# Designing a minibinder against a DUF2294 family protein

An arginine projects from a helix of our target, a DUF2294 family protein from an Actinomycetota bacterium, close to an exposed strand edge. Our 66-residue minibinder lies across this site. All structures and binding effects here are computed, and only experiments could confirm them.

Target sequence: MPTDQVHLRGGELNAALASAVVGIYRTHLGRGPSSACTLHNDDVVTVVMREVMTNAERSLAISGSGPDVSNMRRLFQDTMETDFRVAVERLTDRKVVAFISGNSVNPDVAVETFILDAAL

Starting binder: DDDDDIRYITFMFIVYLGGDADDEDGPYHVFFFTYEINDDDDDDVDVEALYDYFRREALRRAAALA

Structure prediction before any mutation:
């Protein structure tokens, strides 16, 4: 089945990118975020997700173990890198030259940023 | 900077229906909202305000489907 989405642009491309990243989160963590915001400009794609923590992680954060949650989240983000690269490169028809992840426990936010080898 | 390009911000909301958000197989609705930015827009684009507006709309639509 052809999933080459070189035809996607603008909002449709954003929606496909958001869906792919959220799906990867769901696969790796057992749940995805409640929302994602996607934008792209030139050679940069950014997906910002909110409410990504599990109930267990939230309990730890509330109990004062927020730094441990953040560190564990970073490790999980690292494990998702291959899946992210495959999905983003397929959807954008570009190579990912840099992958940058971040997370915050309060507020509950995660960010995935991709730098591409050419402008979209 | 007078940028003619049209750019888009796309919001995706996942609303769990009866649900345990930690259950990836639980029922949910997905809503997409795309906001178009162009160089004729005199207003500053306030992304947090857009997020809040579309979040409320997603929740309203989900409740109407219940």
């Amino acid at each position: 089945m052809p999933t080459d989405q070189v035809h996607l642009r603008g909002g449709e491309l954003n929606a496909a990118l958001a869906s792919a990243v959220v799906g990867i989160y769901r696969t790796h963590l057992g749940r995805g975020p409640s929302s994602a915001c996607t934008l792209h400009n030139d050679d940069v794609v950014t997906v910002v997700m909110r409410e990504v923590m599990t109930n267990a992680e939230r309990s730890l954060a509330i109990s004062g173990s927020g730094p441990d949650v953040s560190n564990m989240r970073r490790l999980f983000q690292d494990t998702m890198e291959t899946d992210f690269r495959v999905a983003v490169e397929r959807l954008t028809d570009r190579k990912v030259v840099a992958f940058i992840s971040g997370n915050s426990v309060n507020p509950d936010v995660a960010v995935e940023t991709f730098i591409l080898d050419a402008a979209l | 900077d007078d940028d003619d390009d049209i750019r888009y911000i796309t919001f995706m909301f996942i609303v769990y229906l009866g649900g345990d958000a930690d259950d990836e197989d639980g029922p949910y609705h997905v809503f997409f909202f795309t906001y178009e930015i162009n160089d004729d827009d005199d207003d500053d684009v306030d992304v947090e305000a857009l997020y809040d507006y579309f979040r409320r709309e997603a929740l309203r639509r989900a409740a109407a489907l219940a």

That arginine is the target's Arg26, met at the outset by the binder's Tyr16, Glu24 and Tyr28. Nearby, the binder's Thr10, Met12 and Ile14 pair backbone to backbone with the target's Thr38, Ala36 and Ser34. Each design mutates the current lead, the best binder so far.

## 1. F11L/F32Q

The binder's Phe11 rests against the target's Cys37, and Phe32, on the second strand, against its Ala15. What affinity change do we expect from F11L/F32Q?

A decrease is predicted. Leu11 still meets Cys37, and Gln32 hydrogen-bonds to the Ala15 backbone, but the binder's Tyr16 and Glu48 lose their links to the target's Arg26 and Arg50. Perhaps the two rings cover these small residues better, though we cannot separate the mutations.

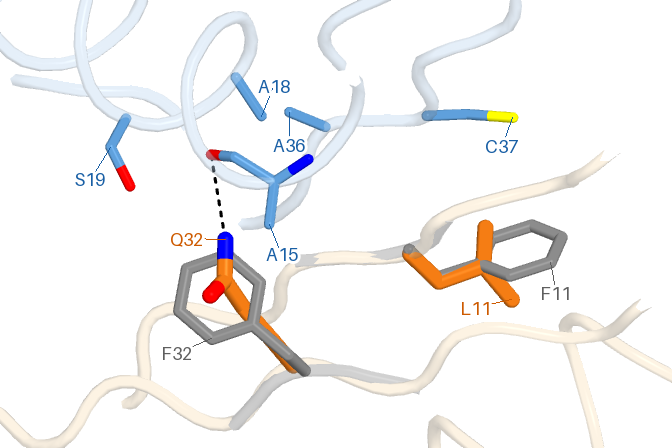
F32Q and F11L near the target's Ala15 and Cys37, with old side chains gray, new ones orange and target residues blue. Only one of the repeated predictions is pictured each time, with dashes for its possible hydrogen bonds; some don't hold up in repeat predictions, and the text doesn't count them.

## 2. F11Y/Y16F/Y51I

Besides Phe11 on the target's Cys37, consider two binder tyrosines: Tyr16 hydrogen-bonds to the target's Arg26, while helical Tyr51 bonds to its Ser35 and leans on Arg50. Does F11Y/Y16F/Y51I strengthen the binder's hold?

No, predicted binding gets weaker. No reliable bound arrangement emerges, so we have no new contacts to read. Removing two hydrogen-bonding hydroxyls and adding one beside Cys37 could each contribute.

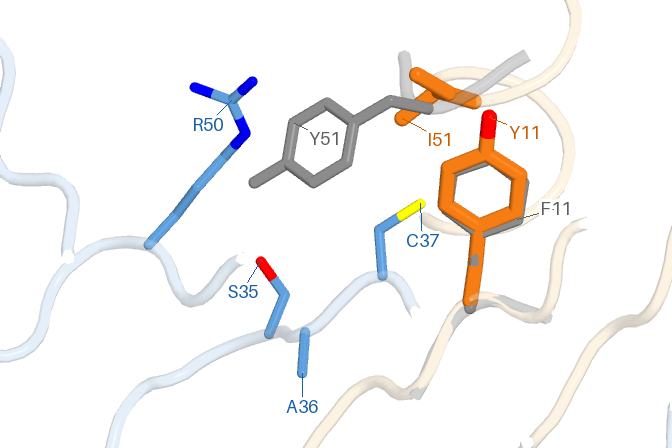
F11Y and Y51I with the target's Ser35, Cys37 and Arg50.

## 3. I14R/A21R

The binder's Ile14 lies against the target's Ser34, and Ala21, in a loop, grazes its Arg31. Is I14R/A21R a stronger or weaker binder than the current lead?

Stronger, by prediction, and both mutations are carried forward. Arg14 keeps the strand pairing and lies along the target's Arg26, which gains a salt bridge to the binder's Glu24. Arg21 hydrogen-bonds to the target's backbone at Glu51 and Met53. Both arginines sit near positive charges, so the new bonds presumably outweigh the repulsion.

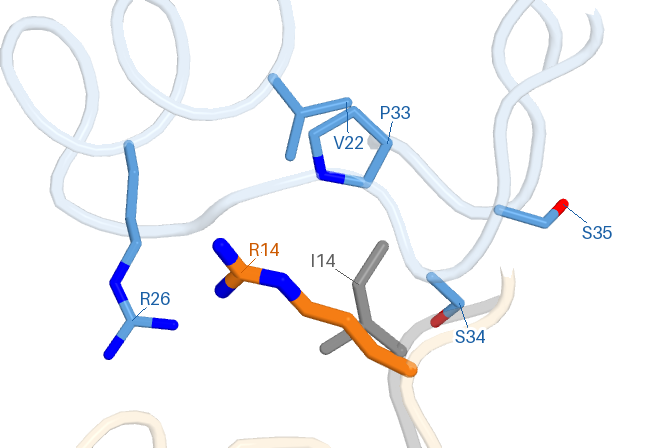
I14R beside the target's Arg26, Pro33 and Ser34.

## 4. D42L

The binder's Asp42, in its first helix, has no lasting contact with the target. Does D42L enhance binding?

No, modelled binding is essentially unaltered. Leucine finds no steady partner either, which probably explains why trading charge for a hydrophobic group matters so little here. We keep the current lead.

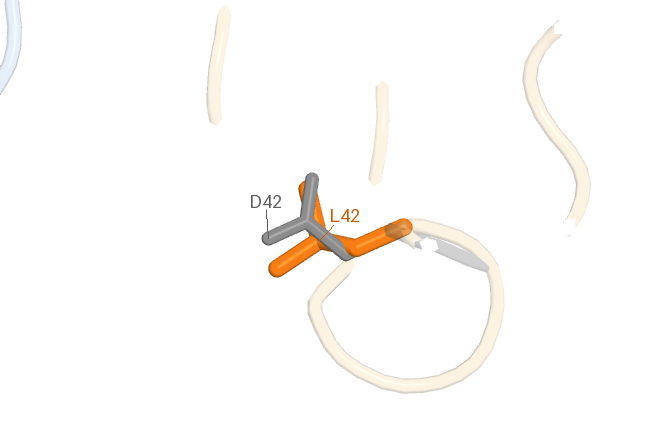
D42L, with no target residue close enough to draw.

## 5. R14I/E24A/Y51F

The binder's Arg14 lies along the target's Arg26, Glu24 forms a salt bridge with it, and Tyr51 bonds to the target's Ser35. Is a colleague right to expect poorer binding from R14I/E24A/Y51F?

No, predicted binding is comparable, and the lead stands. Ile14 settles against the target's Ser34, Ala24 retains a backbone bond to Arg26, and Phe51 touches Ser35 and Arg50. The binder's Tyr28 also comes against Arg26, so new packing may offset the lost polar bonds.

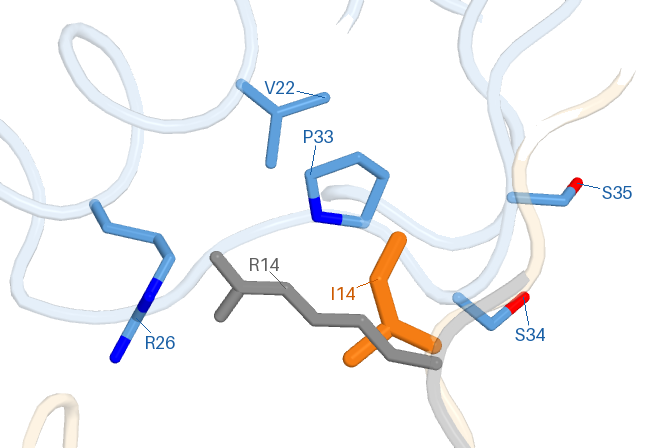
R14I with the target's Val22, Arg26 and Ser34.

## 6. I9F

Ile9, on the binder's first strand, only brushes the target's Asn14, Cys37, Thr38 and Leu39. What should I9F do to affinity?

The prediction is a decrease. Phe9 does press against Cys37 and Leu39, but the binder's distant Asp22 loses its salt bridge to the target's Arg31 and its packing with Asn55. The larger ring may shift the whole binder, making a local gain costly elsewhere.

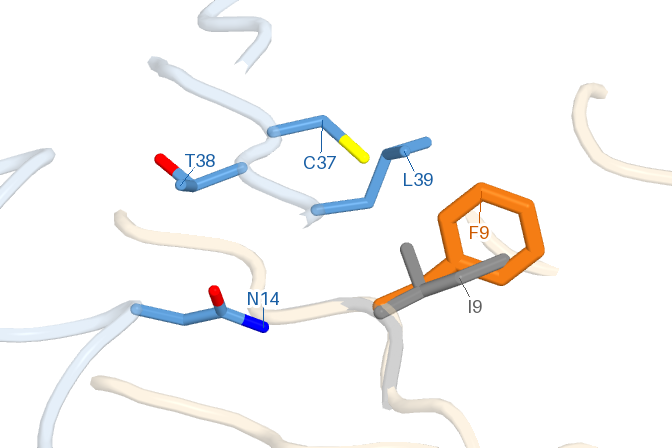
I9F beside the target's Asn14, Cys37, Thr38 and Leu39.

## 7. T10I/D22Y/T34H

The binder's Thr10 hydrogen-bonds to the target's Asn14 and pairs with its Thr38. Binder Asp22 engages the target's Arg31 and Asn55, and binder Thr34 sits against its Gly11. Does T10I/D22Y/T34H tighten the hold?

No, predicted binding gets much weaker, and the binder has no dependable placement. Isoleucine lacks threonine's hydroxyl, and histidine may crowd the helix at Gly11, but these are untested explanations.

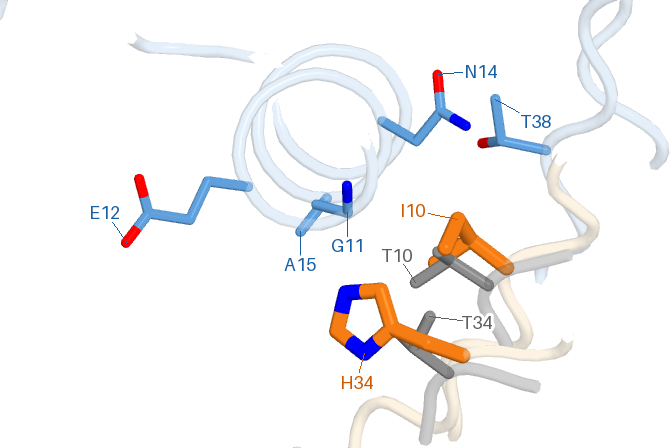
T10I and T34H near the target's Gly11, Asn14 and Thr38.

## 8. V47R

Val47, in the binder's second helix, makes no consistent target contact. Is V47R stronger or weaker than the current lead?

Neither: it is predicted to be about on par, and we leave it aside. Arg47 just reaches the target's Leu39, whose hydrocarbon side chain offers its charge no partner.

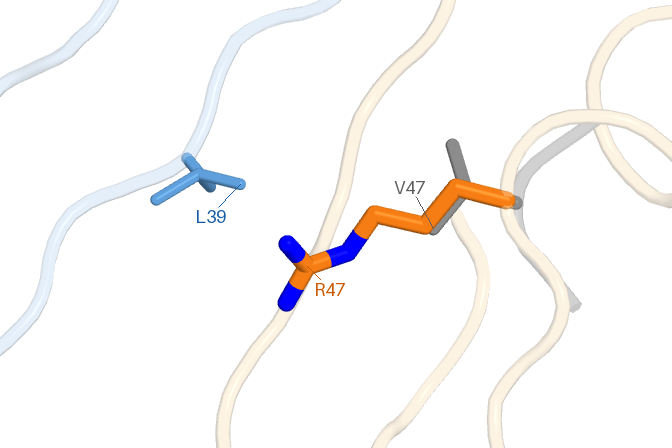
V47R near the target's Leu39.

## 9. Y16W

In the current lead, the binder's Tyr16 no longer holds steadily to any target residue. Does Y16W enhance binding?

Yes, it enhances predicted binding, and we keep it. Trp16 only skims the target's Arg31 and Ser34, but its neighbors rearrange. The binder's Arg14 stops lying along the target's Arg26 and bonds to the Pro33 backbone, while the binder's Tyr28 moves against Arg26. The large indole may therefore help mostly by positioning other side chains.

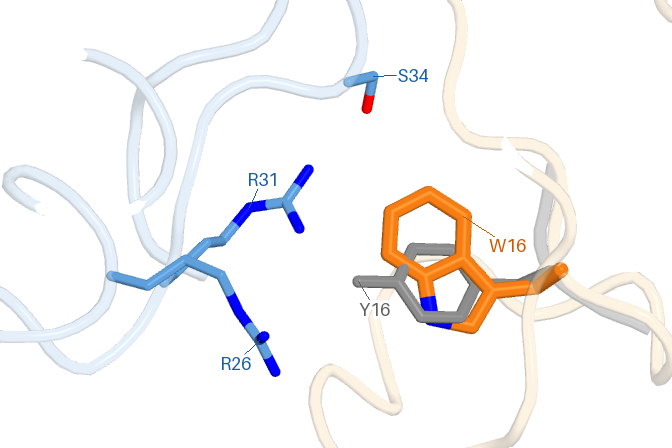
Y16W with the target's Arg26, Arg31 and Ser34.

## 10. R14I/G26A/Y51H

The binder's Arg14 now hydrogen-bonds to the target's backbone at Gly32 and Pro33. Binder Gly26 has no steady partner, and Tyr51 meets the target's Ser35 and Arg50. Would you agree with a colleague who expects R14I/G26A/Y51H to bind more poorly?

The prediction sides with your colleague. His51 preserves the tyrosine's contacts and Ala26 adds none. Ile14 keeps the strand pairing but cannot supply arginine's side-chain bonds, and the binder's Glu24 loses its salt bridge to the target's Arg26. Position 14 is thus the likeliest cause.

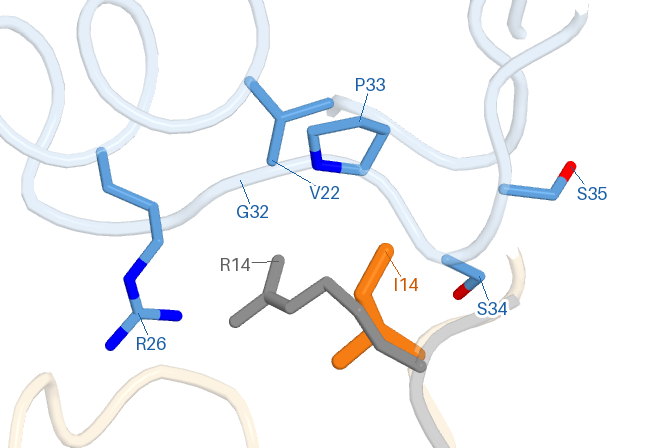
R14I beside the target's Arg26, Gly32 and Pro33.

## 11. Y51H

The binder's Tyr51 bonds to the target's Ser35 and leans on its Arg50. What affinity change do we expect from Y51H alone?

None to speak of is predicted, so the lead stays. His51 remains against Arg50, this time without bonding to Ser35. Apparently that hydrogen bond is dispensable, and a smaller ring serves about as well.

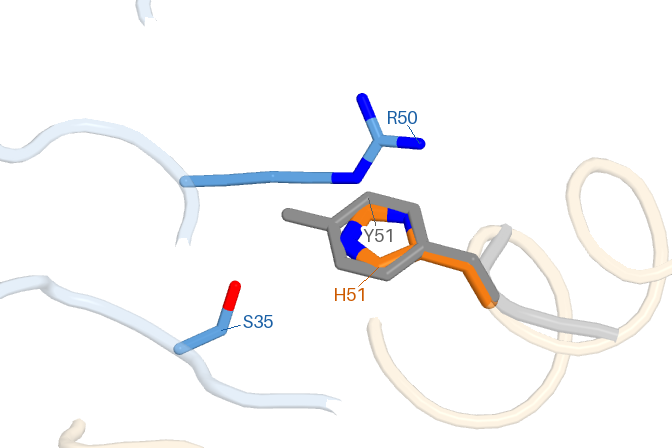
Y51H with the target's Ser35 and Arg50.

## 12. R14I/D42L/Y51H

Recall that the binder's Arg14 grips the target's backbone at Gly32 and Pro33, its Asp42 has no steady partner, and its Tyr51 meets the target's Ser35 and Arg50. Does R14I/D42L/Y51H strengthen binding?

No, computed binding gets weaker. Leu42 finds no partner and His51 keeps both contacts. With Ile14, the bonds to Gly32 and Pro33 vanish, and the binder's Glu24 again releases the target's Arg26. Since D42L and Y51H were each neutral alone, we infer that Arg14 matters, at least with Trp16 present.

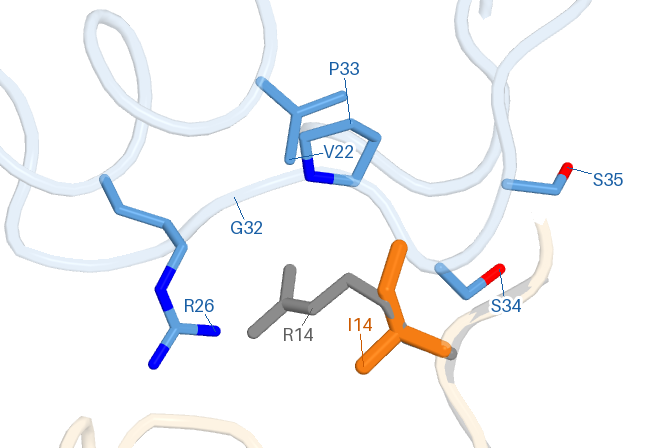
R14I with the target's Gly32, Pro33 and Ser34.

## 13. E24P

Glu24, in the binder's loop, forms salt bridges with the target's Arg26 and Arg31 and bonds to its Gly32 backbone. Is E24P stronger or weaker than the current lead?

Weaker, in the model. Pro24 manages only a backbone bond to Arg26, and the binder's Asp22 and Tyr28 lose contacts with the target's Arg58 and Arg26. Alanine was tolerated in design 5, alongside other mutations, so the cost may reflect proline's rigidity or a greater need for glutamate in this lead.

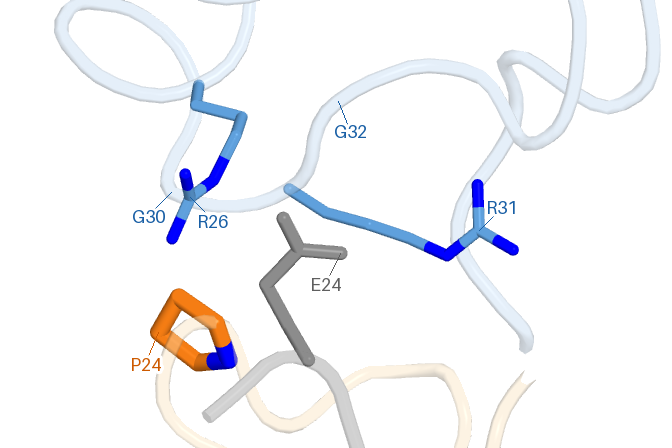
E24P near the target's Arg26, Arg31 and Gly32.

## 14. R14I/E24D

The binder's Arg14 and Glu24 both bond to the target's Gly32 backbone, and Glu24 also bridges its Arg26 and Arg31. Does R14I/E24D enhance binding?

No, it sharply reduces predicted binding. Ile14 stays with the target's Ser34, Asp24 holds nothing steadily, and the binder's Arg21 loses a salt bridge to the target's Glu51. Aspartate keeps the charge but is one carbon shorter, so reach may matter, although R14I probably shares the cost.

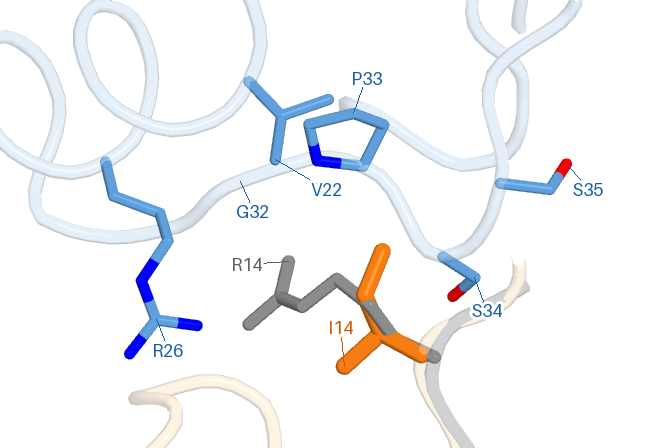
R14I among the target's Arg26, Pro33 and Ser34.

## 15. D22Y

The binder's Asp22 touches the target's Asn55 and forms a salt bridge with its Arg58. Is it true, as a colleague suspects, that D22Y binds more poorly?

No, modelled binding is comparable, and aspartate stays. Tyr22 lies against the target's Arg31, Asn55 and Arg58 and hydrogen-bonds to the last, plausibly making up for the salt bridge. This points to T10I or T34H as the trouble in design 7, though the lead has since changed.

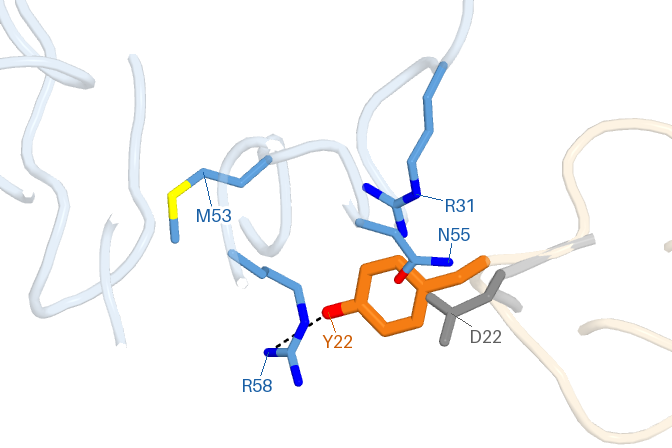
D22Y with the target's Arg31, Asn55 and Arg58.

## 16. D42L/V47R/Y51H

The binder's Asp42 and Val47 lack steady partners, while Tyr51 meets the target's Ser35 and Arg50. What affinity change do we expect from D42L/V47R/Y51H?

An increase is predicted, and all three are adopted, although each was neutral alone. Leu42 and Arg47 brush the target's Leu39, and His51 rests on Arg50. The binder's Arg7 gains a hydrogen bond to the target's Asn41 and a salt bridge to the target's own Asp42. Making the binder less negative may help, but no single mutation earns the credit.

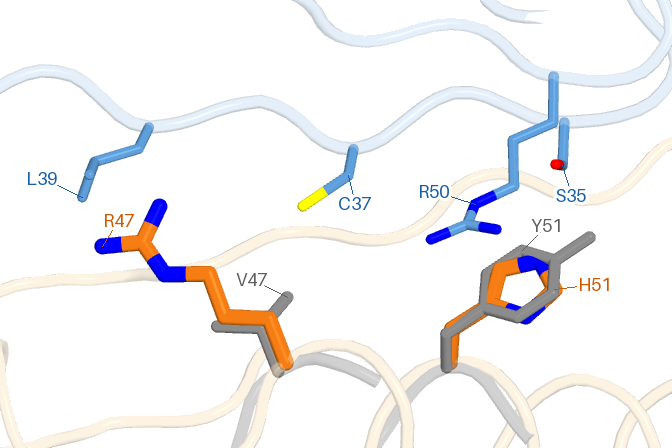
Y51H and V47R near the target's Ser35, Leu39 and Arg50.

## 17. D1S/D39T/E48D

The binder's Asp1 has no steady partner, Asp39 grazes the target's Asn41, and Glu48 forms a salt bridge with its Arg50. Does D1S/D39T/E48D strengthen the hold?

Yes, it strengthens predicted binding and becomes the current lead. Ser1 and Thr39 make no lasting contacts, Asp48 preserves the bridge, and the binder's Leu42 now nestles against the target's Leu39. That packing or the reduced negative charge may help, but the contacts explain the gain only partly.

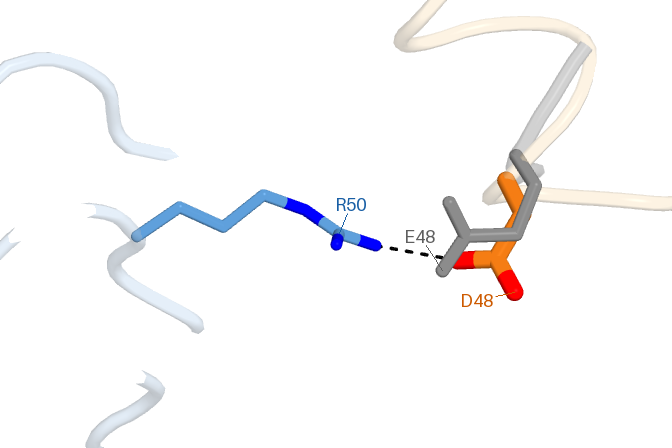
E48D beside the target's Arg50.

## 18. R7I/R21M/E24Q

The binder's Arg7 forms a salt bridge with the target's Asp42, Arg21 with its Glu51, and Glu24 with its Arg26 and Arg31. Is R7I/R21M/E24Q stronger or weaker than the current lead?

Much weaker, by prediction. Ile7 still touches the target's Asn41, Met21 its Ser34 and Glu51, and Gln24 its Arg31 and Gly32, but these uncharged residues form no salt bridges. Similar bulk apparently cannot replace charge pairing, though we cannot tell which loss matters most.

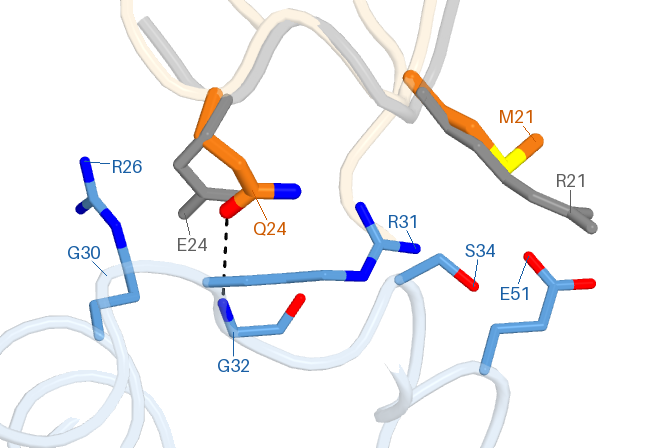
E24Q and R21M with the target's Arg26, Arg31 and Glu51.

## What this target wants from a binder

Design 17 is the best overall, predicted to bind far better than the start. It carries D1S, I14R, Y16W, A21R, D39T, D42L, V47R, E48D and Y51H.

Its sequence: SDDDDIRYITFMFRVWLGGDRDDEDGPYHVFFFTYEINTDDLDDVDRDALHDYFRREALRRAAALA

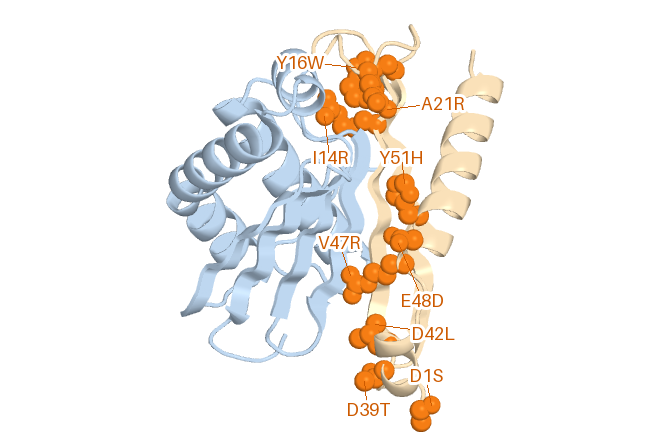
The final complex, with the target pale blue, the binder pale orange and side chains that differ from the start as orange spheres.

The predictions favor a binder strand paired with the target's edge from Ser34 to Thr38. Along it, Thr10 offers a hydroxyl to the target's Asn14, Phe11 covers its Cys37, and Met12, never varied, lies against its Ala18, Ser19 and Val22.

Around the target's Arg26 and Arg31, they favor Arg14 for backbone hydrogen bonds, a bulky Trp16 and the long acidic Glu24. Farther out, the binder's Arg7, Arg21 and Asp48 answer the target's Asp42, Glu51 and Arg50, and its Leu42 meets the target's Leu39. Binder position 22 accepts aspartate or tyrosine, and position 51 tolerates different aromatic rings.

The predictions argue against phenylalanine at 9, proline at 24, isoleucine at 14 once Trp16 is present, and removing the charges at 7, 21 and 24 together. They also counsel caution with replacing Thr10, Phe11, Phe32 or Thr34, though those were changed only in combination.